Interviewer: The target is a MerR family transcriptional regulator from Pseudomonadota: MEQTVTTAKAAEIVAIGYEGLRSYLKRGLLGSSGLMPPFVHRDSPAPDLSRVRAKWKRFGLIDLCLMRLAKQLIDLGLSFEQANGIASRDDVRKVFARDPRAAGTTLMAWPPYYDFILFAGDDLRHLPDRLAEAGDVALLVQLDRIAEHVRSEIDRVCEGEA

The starting minibinder is: GKGLITPEQAEGGREAILAETKDHLRHYEARFERRMARVQARGSQEEIADAQAEYRAKRADSIERKQKQLEFVDELLNQ

Modelled complex:
Amino acid sequence: MEQTVTTAKAAEIVAIGYEGLRSYLKRGLLGSSGLMPPFVHRDSPAPDLSRVRAKWKRFGLIDLCLMRLAKQLIDLGLSFEQANGIASRDDVRKVFARDPRAAGTTLMAWPPYYDFILFAGDDLRHLPDRLAEAGDVALLVQLDRIAEHVRSEIDRVCEGEA
Amino acid sequence: GKGLITPEQAEGGREAILAETKDHLRHYEARFERRMARVQARGSQEEIADAQAEYRAKRADSIERKQKQLEFVDELLNQ
């Protein structure tokens, strides 16, 4: 049986403030609104999406890894829309779905963050060649370290539960 | 009542989705052309096939994402 956690525990596991995570979930973090078009910056208030998704949210391991990825990208300076756009991609989700440890997997992204490259199998031999596909800067995220963090924090946060 | 967005917001959202998708597809194509120029110069058929497969996958994902975004706009309008 796959373990799921509440929003409060998810915030602790991901290392984000509870009100911050609630705000992100309202804005559609990883939900349907991870596909939200950019019209939210067109002189209209962003819609409140809490009614669409809130009653269905318990968070499994994959969700927590993707939330942590989004949080780390935001900490590096990406907008919420940019970070959520990457973390919501099917091929990123599949990394964690196929291997919960995401062993040896690194994500490389670059401005304007429409795109990224996944390096698997502990093999970054192609990194120099693939950097040519980016501009003058790129960031790297070690997805296996994200998975390690999430799994360790689940154990710590949930240790008092049956 | 009406949904979580107005019909005007829905139409603006659809226009934005289409424009963004066009930008993303142009970006993927340009990236693919740059990669293909390098791999063709090396003459590796495996790398050529890999570049084509990656581009096709990115393109397909972007088109699927567009469809999901349009469905989400309709969902917001009709909630």
């Amino acid at each position: 049986m796959e373990q799921t956690v509440t929003t409060a525990k998810a915030a602790e596991i991901v290392a984000i403030g509870y009100e911050g995570l609630r705000s992100y979930l309202k804005r559609g973090l990883l939900g349907s609104s991870g596909l939200m078009p950019p019209f939210v910056h067109r002189d209209s208030p962003a819609p409140d999406l809490s009614r669409v998704r809130a009653k269905w949210k318990r968070f499994g391991l994959i969700d927590l890894c993707l939330m942590r990825l989004a949080k780390q990208l935001i900490d590096l300076g990406l907008s919420f829309e940019q970070a959520n756009g990457i973390a919501s991609r099917d091929d990123v989700r599949k990394v964690f779905a196929r291997d919960p440890r995401a062993a040896g997997t690194t994500l490389m992204a670059w401005p304007p963050y429409y795109d990224f490259i996944l390096f698997a199998g502990d093999d970054l031999r192609h990194l120099p060649d693939r950097l040519a596909e980016a501009g003058d800067v790129a960031l790297l995220v070690q997805l296996d370290r994200i998975a390690e963090h999430v799994r360790s924090e689940i154990d710590r946060v949930c240790e008092g539960e049956a | 009542g009406k949904g979580l967005i107005t019909p005007e917001q829905a139409e603006g959202g659809r226009e934005a989705i289409l424009a963004e998708t066009k930008d993303h597809l142009r970006h993927y194509e340009a990236r693919f052309e740059r990669r293909m120029a390098r791999v063709q110069a090396r003459g590796s058929q495996e790398e050529i096939a890999d570049a084509q497969a990656e581009y096709r996958a990115k393109r397909a994902d972007s088109i699927e994402r567009k469809q999901k975004q349009l469905e989400f706009v309709d969902e917001l309008l009709n909630q």

Designer: All structures here are modeled, so every effect on binding is a prediction, not a measurement.

Interviewer: What does Asp23Trp/Glu54Gln do for the binder?

Designer: Predicted binding is about the same, so the parent sequence stays. In helix 1, Trp23 rests against the target's Tyr114, which aspartate only grazes. In helix 2, Gln54 trades a salt bridge with the target's Arg130 for a hydrogen bond. The gain and loss may cancel.

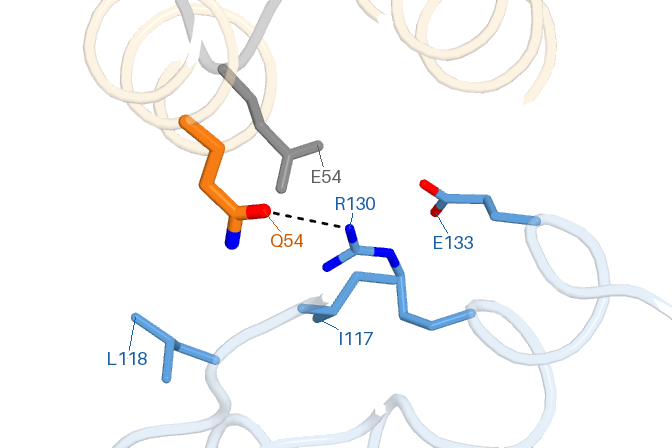
Glu54Gln near target Arg130 and Glu133, with the old side chain gray, the new one orange and target residues blue. Each close-up shows one of several predicted models, with close polar atoms joined by dashes; the text counts only contacts that most of the models share.

Interviewer: And Arg31Ile/Arg35Met, in helix 1?

Designer: It outperforms in silico and becomes the parent sequence. Salt bridges to the target's Asp115 and Glu133 disappear, but Ile31 still touches its Trp110 and Met35 its Glu133. Removing two positive charges near the target's Arg130 may relieve repulsion, though neither replacement is tested alone.

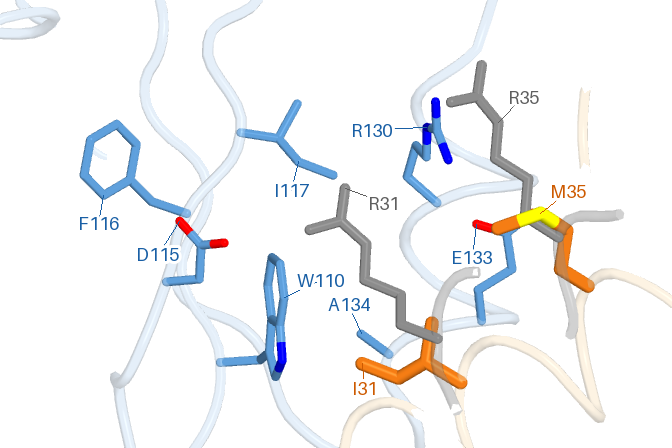
Arg31Ile/Arg35Met beside target Trp110, Asp115, Arg130 and Glu133.

Interviewer: How does Glu20Asn/Glu54Gln fare?

Designer: It is a far poorer predicted binder, with no reliable placement on the target. In the parent sequence, Glu20 lies against target Pro38 and Tyr114, while Glu54 pairs with target Arg130. Gln54 is tolerated alongside Trp23, so suspicion falls on the shorter Asn20, but the backgrounds differ.

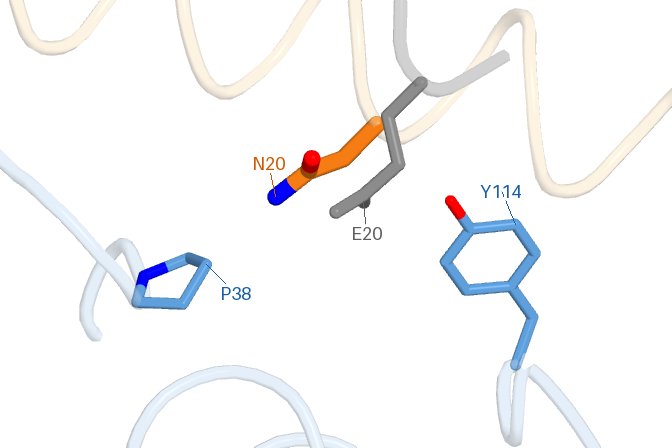
Glu20Asn with target Pro38 and Tyr114.

Interviewer: What about Ile31Lys/Arg34Val?

Designer: Predicted binding is much weaker, and the bound arrangement is uncertain. Lysine puts a charge where isoleucine meets the target's Trp110, and valine cannot supply Arg34's side-chain hydrogen bond to the backbone of target Glu133. Valine also suits helices poorly. Either replacement could be responsible.

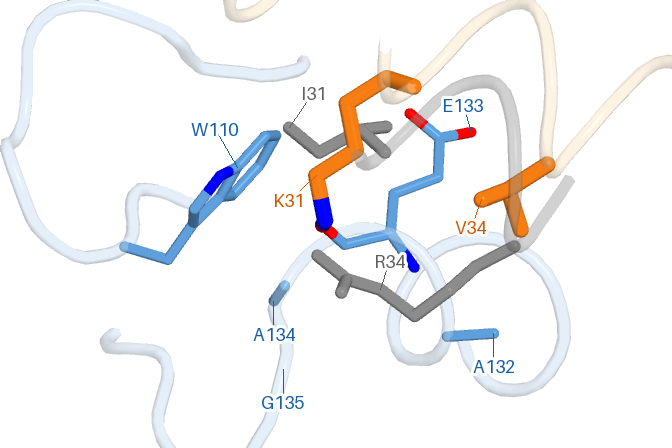
Ile31Lys/Arg34Val near target Trp110, Ala132 and Glu133.

Interviewer: What happens with Arg38Lys/Lys66Gln?

Designer: This candidate underperforms badly in silico and yields no trustworthy complex. The binder's Arg38 forms salt bridges with target Asp129 and Glu133, whereas Lys66 has no stable partner on the target. Lysine keeps the charge at 38, so arginine's reach and broad hydrogen-bonding head may be what matters.

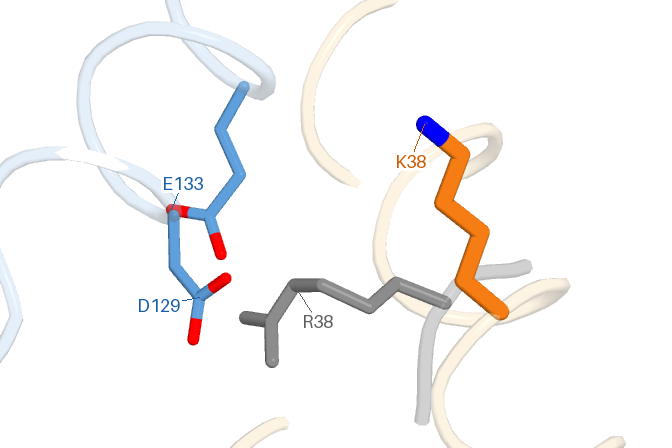
Arg38Lys, overlaid on the parent sequence's pose, beside target Asp129 and Glu133.

Interviewer: And Arg38Lys/Arg42Asp/Phe72Leu?

Designer: It is a much poorer predicted binder. Lys38 holds neither of arginine's salt bridges, and Asp42 gives up a faint contact with target Asp129, whose charge it shares. In helix 2, Leu72 keeps target Leu35, Met36 and Pro37 but loses Ser32. Arg38Lys is again a suspect, though not isolated.

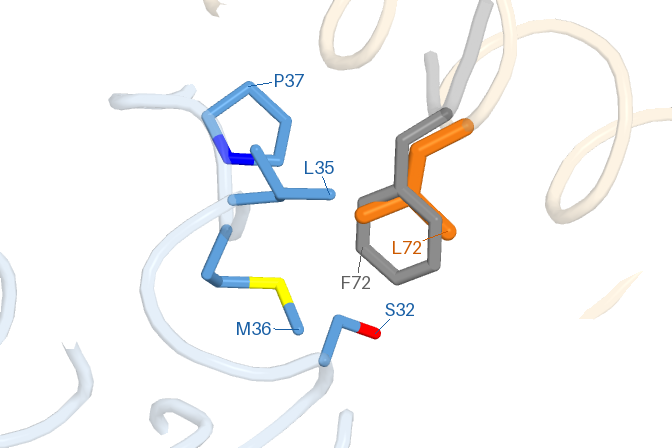
Phe72Leu against target Ser32, Leu35, Met36 and Pro37.

Interviewer: What comes of Gly13Ser/His27Phe, in helix 1?

Designer: Predicted binding is stronger, and both replacements enter the parent sequence. Where glycine has no lasting contact, Ser13 hydrogen-bonds to the backbone of target Pro38 and touches Phe39. His27 meets only the target's Pro112, while Phe27 also reaches Trp110, Tyr114 and Asp115. A larger nonpolar ring plausibly suits this aromatic patch, but either replacement may contribute.

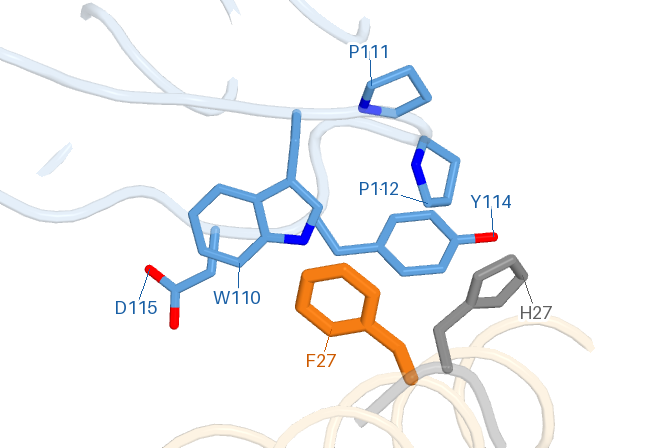
His27Phe among target Trp110, Pro112, Tyr114 and Asp115.

Interviewer: How about Arg65Gln/Leu76Val, in helix 2?

Designer: It underperforms by a wide margin in silico. Gln65 removes a positive charge beside the target's Arg89 and contacts its Leu35 instead. Leu76 sits against target Pro37 and Leu49, but the shorter valine merely brushes Leu49. Lost hydrophobic contact may outweigh any electrostatic relief.

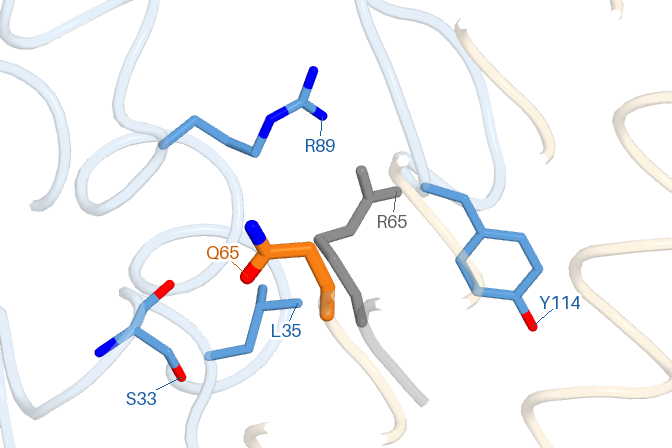
Arg65Gln near target Leu35 and Arg89.

Interviewer: Where does Ala16Thr/Phe72Tyr land?

Designer: Roughly level in silico, so it is not carried forward. Thr16 touches the target's Pro38 just as alanine does. Tyr72 retains target Ser32, Met36 and Pro37 while losing Val52, which suggests that either aromatic ring can cover this loop.

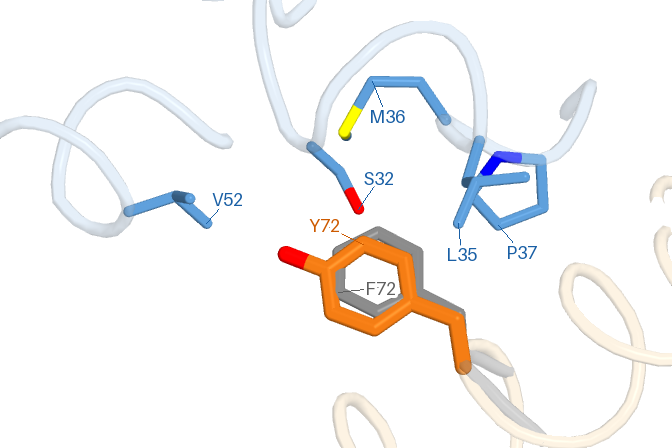
Phe72Tyr with target Ser32, Met36, Pro37 and Val52.

Interviewer: What does Glu20Gln/Phe27His/Tyr28Asn do?

Designer: Predicted binding is far weaker, and no dependable pose emerges. The candidate gives up Phe27's ring at the aromatic patch, shortens the side chain through which Tyr28 hydrogen-bonds to target Asp115, and neutralizes Glu20 beside target Pro38. Altering adjacent aromatic residues may be especially costly.

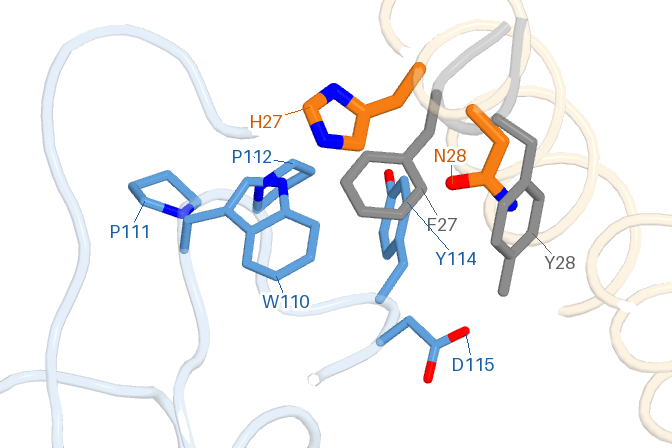
Phe27His/Tyr28Asn, overlaid on the parent sequence's pose, near target Trp110, Tyr114 and Asp115.

Interviewer: And Leu4Val/Val73Leu?

Designer: Predicted binding is essentially unchanged, and the parent sequence stands. In the binder's opening loop, Val4 exchanges contact with target Arg51 for glancing ones with Pro47, Asp48 and Leu49. In helix 2, the longer Leu73 keeps target Pro37 and adds Phe39, perhaps compensating.

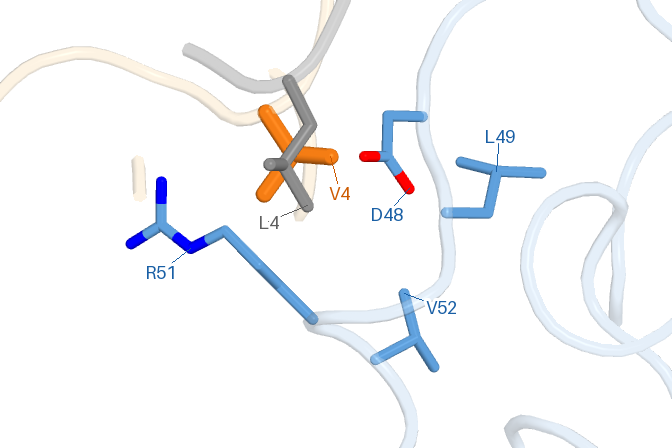
Leu4Val beside target Asp48, Leu49 and Arg51.

Interviewer: How does Glu8Met/Glu54Leu compare?

Designer: It is a poorer predicted binder. Binder position 8 makes no sustained target contact with either side chain. Leu54 loses the salt bridge to target Arg130 and, unlike glutamine, cannot offer a hydrogen bond instead. That missing polar partner is the likelier cause.

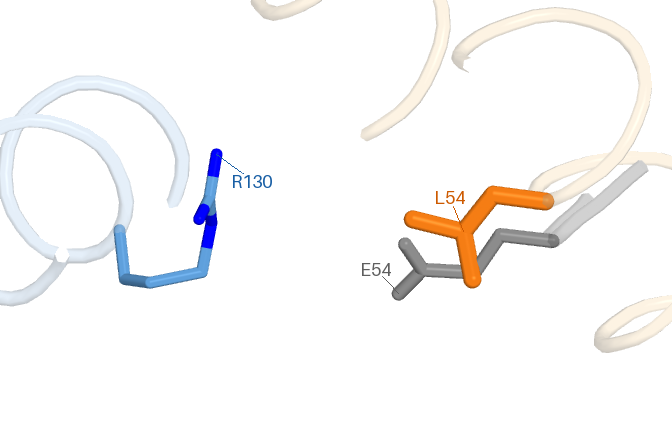
Glu54Leu with target Arg130.

Interviewer: What about Ile31Arg/Met35Arg/Glu46Lys?

Designer: This candidate outperforms in silico and becomes the parent sequence. Arg31 keeps contact with target Trp110 and regains salt bridges to Asp115 and Glu133, and Arg35 also pairs with that glutamate. Both sit near the target's like-charged Arg130. Lys46, in helix 2, has no steady partner there.

Since removing these arginines also helps in an earlier background, their value may depend on context, such as having Phe27 nearby. Lys46 could also act through overall charge. The contacts do not settle it.

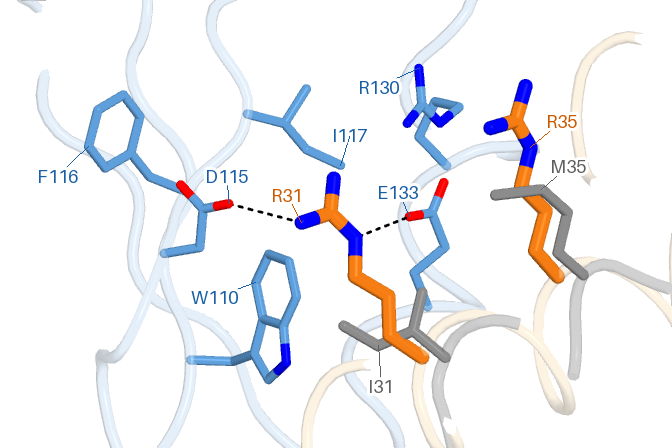
Ile31Arg/Met35Arg beside target Trp110, Asp115, Arg130 and Glu133.

Interviewer: What follows from Phe27His/Glu29Leu/Arg38Leu?

Designer: Weaker predicted binding. His27 loses the target's Pro112, and Leu38 still touches target Asp129 but cannot form a salt bridge. The binder's Tyr28 also loses its hydrogen bond to target Asp115. Position 29 stays out of the interface, so the other replacements probably explain the decline.

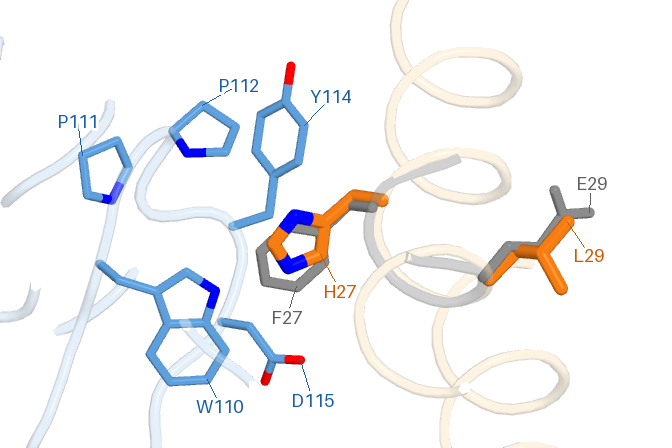
Phe27His/Glu29Leu with target Trp110, Pro112, Tyr114 and Asp115.

Interviewer: And Phe27Met/Arg35Asp?

Designer: It underperforms heavily in silico. Met27 keeps target Tyr114 and Asp115 but loses Trp110 and Pro112, and the binder's Arg31 leaves that tryptophan too. Asp35 gains a salt bridge to target Arg130, yet faces Glu133 with a like charge. Reduced packing and new repulsion may both contribute.

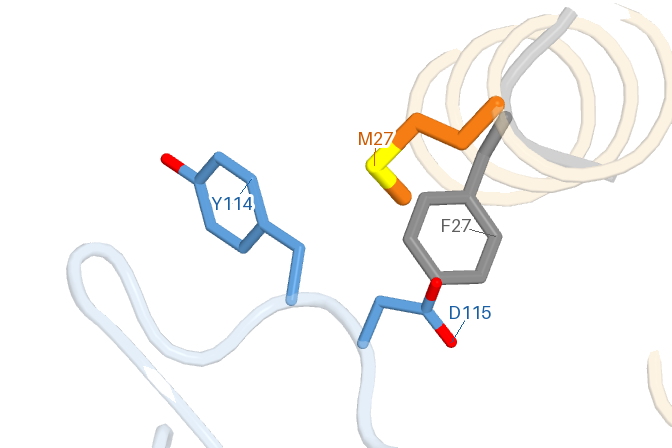
Phe27Met, with the old binder overlaid on the new pose, near target Tyr114 and Asp115.

Interviewer: How does Phe27His/Phe72Ile do?

Designer: It is a far poorer predicted binder. His27 again misses the target's Pro112. Ile72 holds target Pro37 and picks up Leu35, but loses Ser32, Met36 and Val52. Together with the leucine and tyrosine candidates, this suggests that a flat ring suits that loop better than a branched chain.

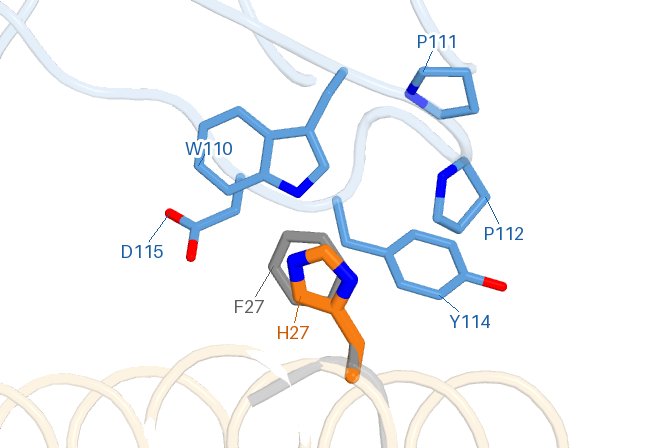
Phe27His among target Trp110, Pro112, Tyr114 and Asp115.

Interviewer: Which candidate is best overall?

Designer: The one produced by Ile31Arg/Met35Arg/Glu46Lys. It is a far better predicted binder than the start and, with both arginines restored, differs from it only by Gly13Ser/His27Phe/Glu46Lys.

Its sequence is: GKGLITPEQAEGSREAILAETKDHLRFYEARFERRMARVQARGSQKEIADAQAEYRAKRADSIERKQKQLEFVDELLNQ

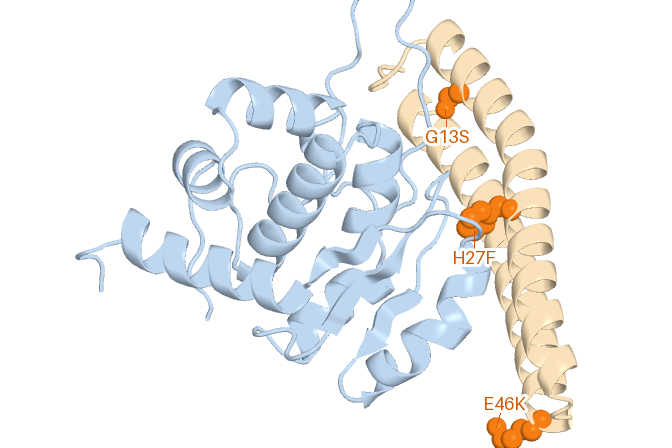
The whole final complex, with the target pale blue, the binder pale orange and side chains that differ from the start as orange spheres.

Interviewer: What does this target want from a binder?

Designer: The predictions favor matching three surfaces, although grouped replacements leave each position's share uncertain. At the target's Trp110, Pro112 and Tyr114, they favor phenylalanine at binder position 27, with the neighboring Tyr28 hydrogen-bonding to target Asp115.

Around the target's Asp129 and Glu133, they favor arginine at binder position 38 for salt bridging and at 34 for backbone hydrogen bonds, plus a polar partner for target Arg130 at 54. Arginines at 31 and 35 suit the best design, though that preference may depend on background.

Along the target's loop from Ser32 to Phe39, they favor an aromatic ring at binder position 72, leucine's reach at 76 and a small hydrogen-bond donor such as serine at 13.

They argue against histidine or methionine at binder position 27, lysine or leucine at 38, aspartate at 35, leucine at 54 and branched aliphatic side chains at 72. Candidates that shorten the side chain at 20, 28, 34 or 76 are also much poorer predicted binders.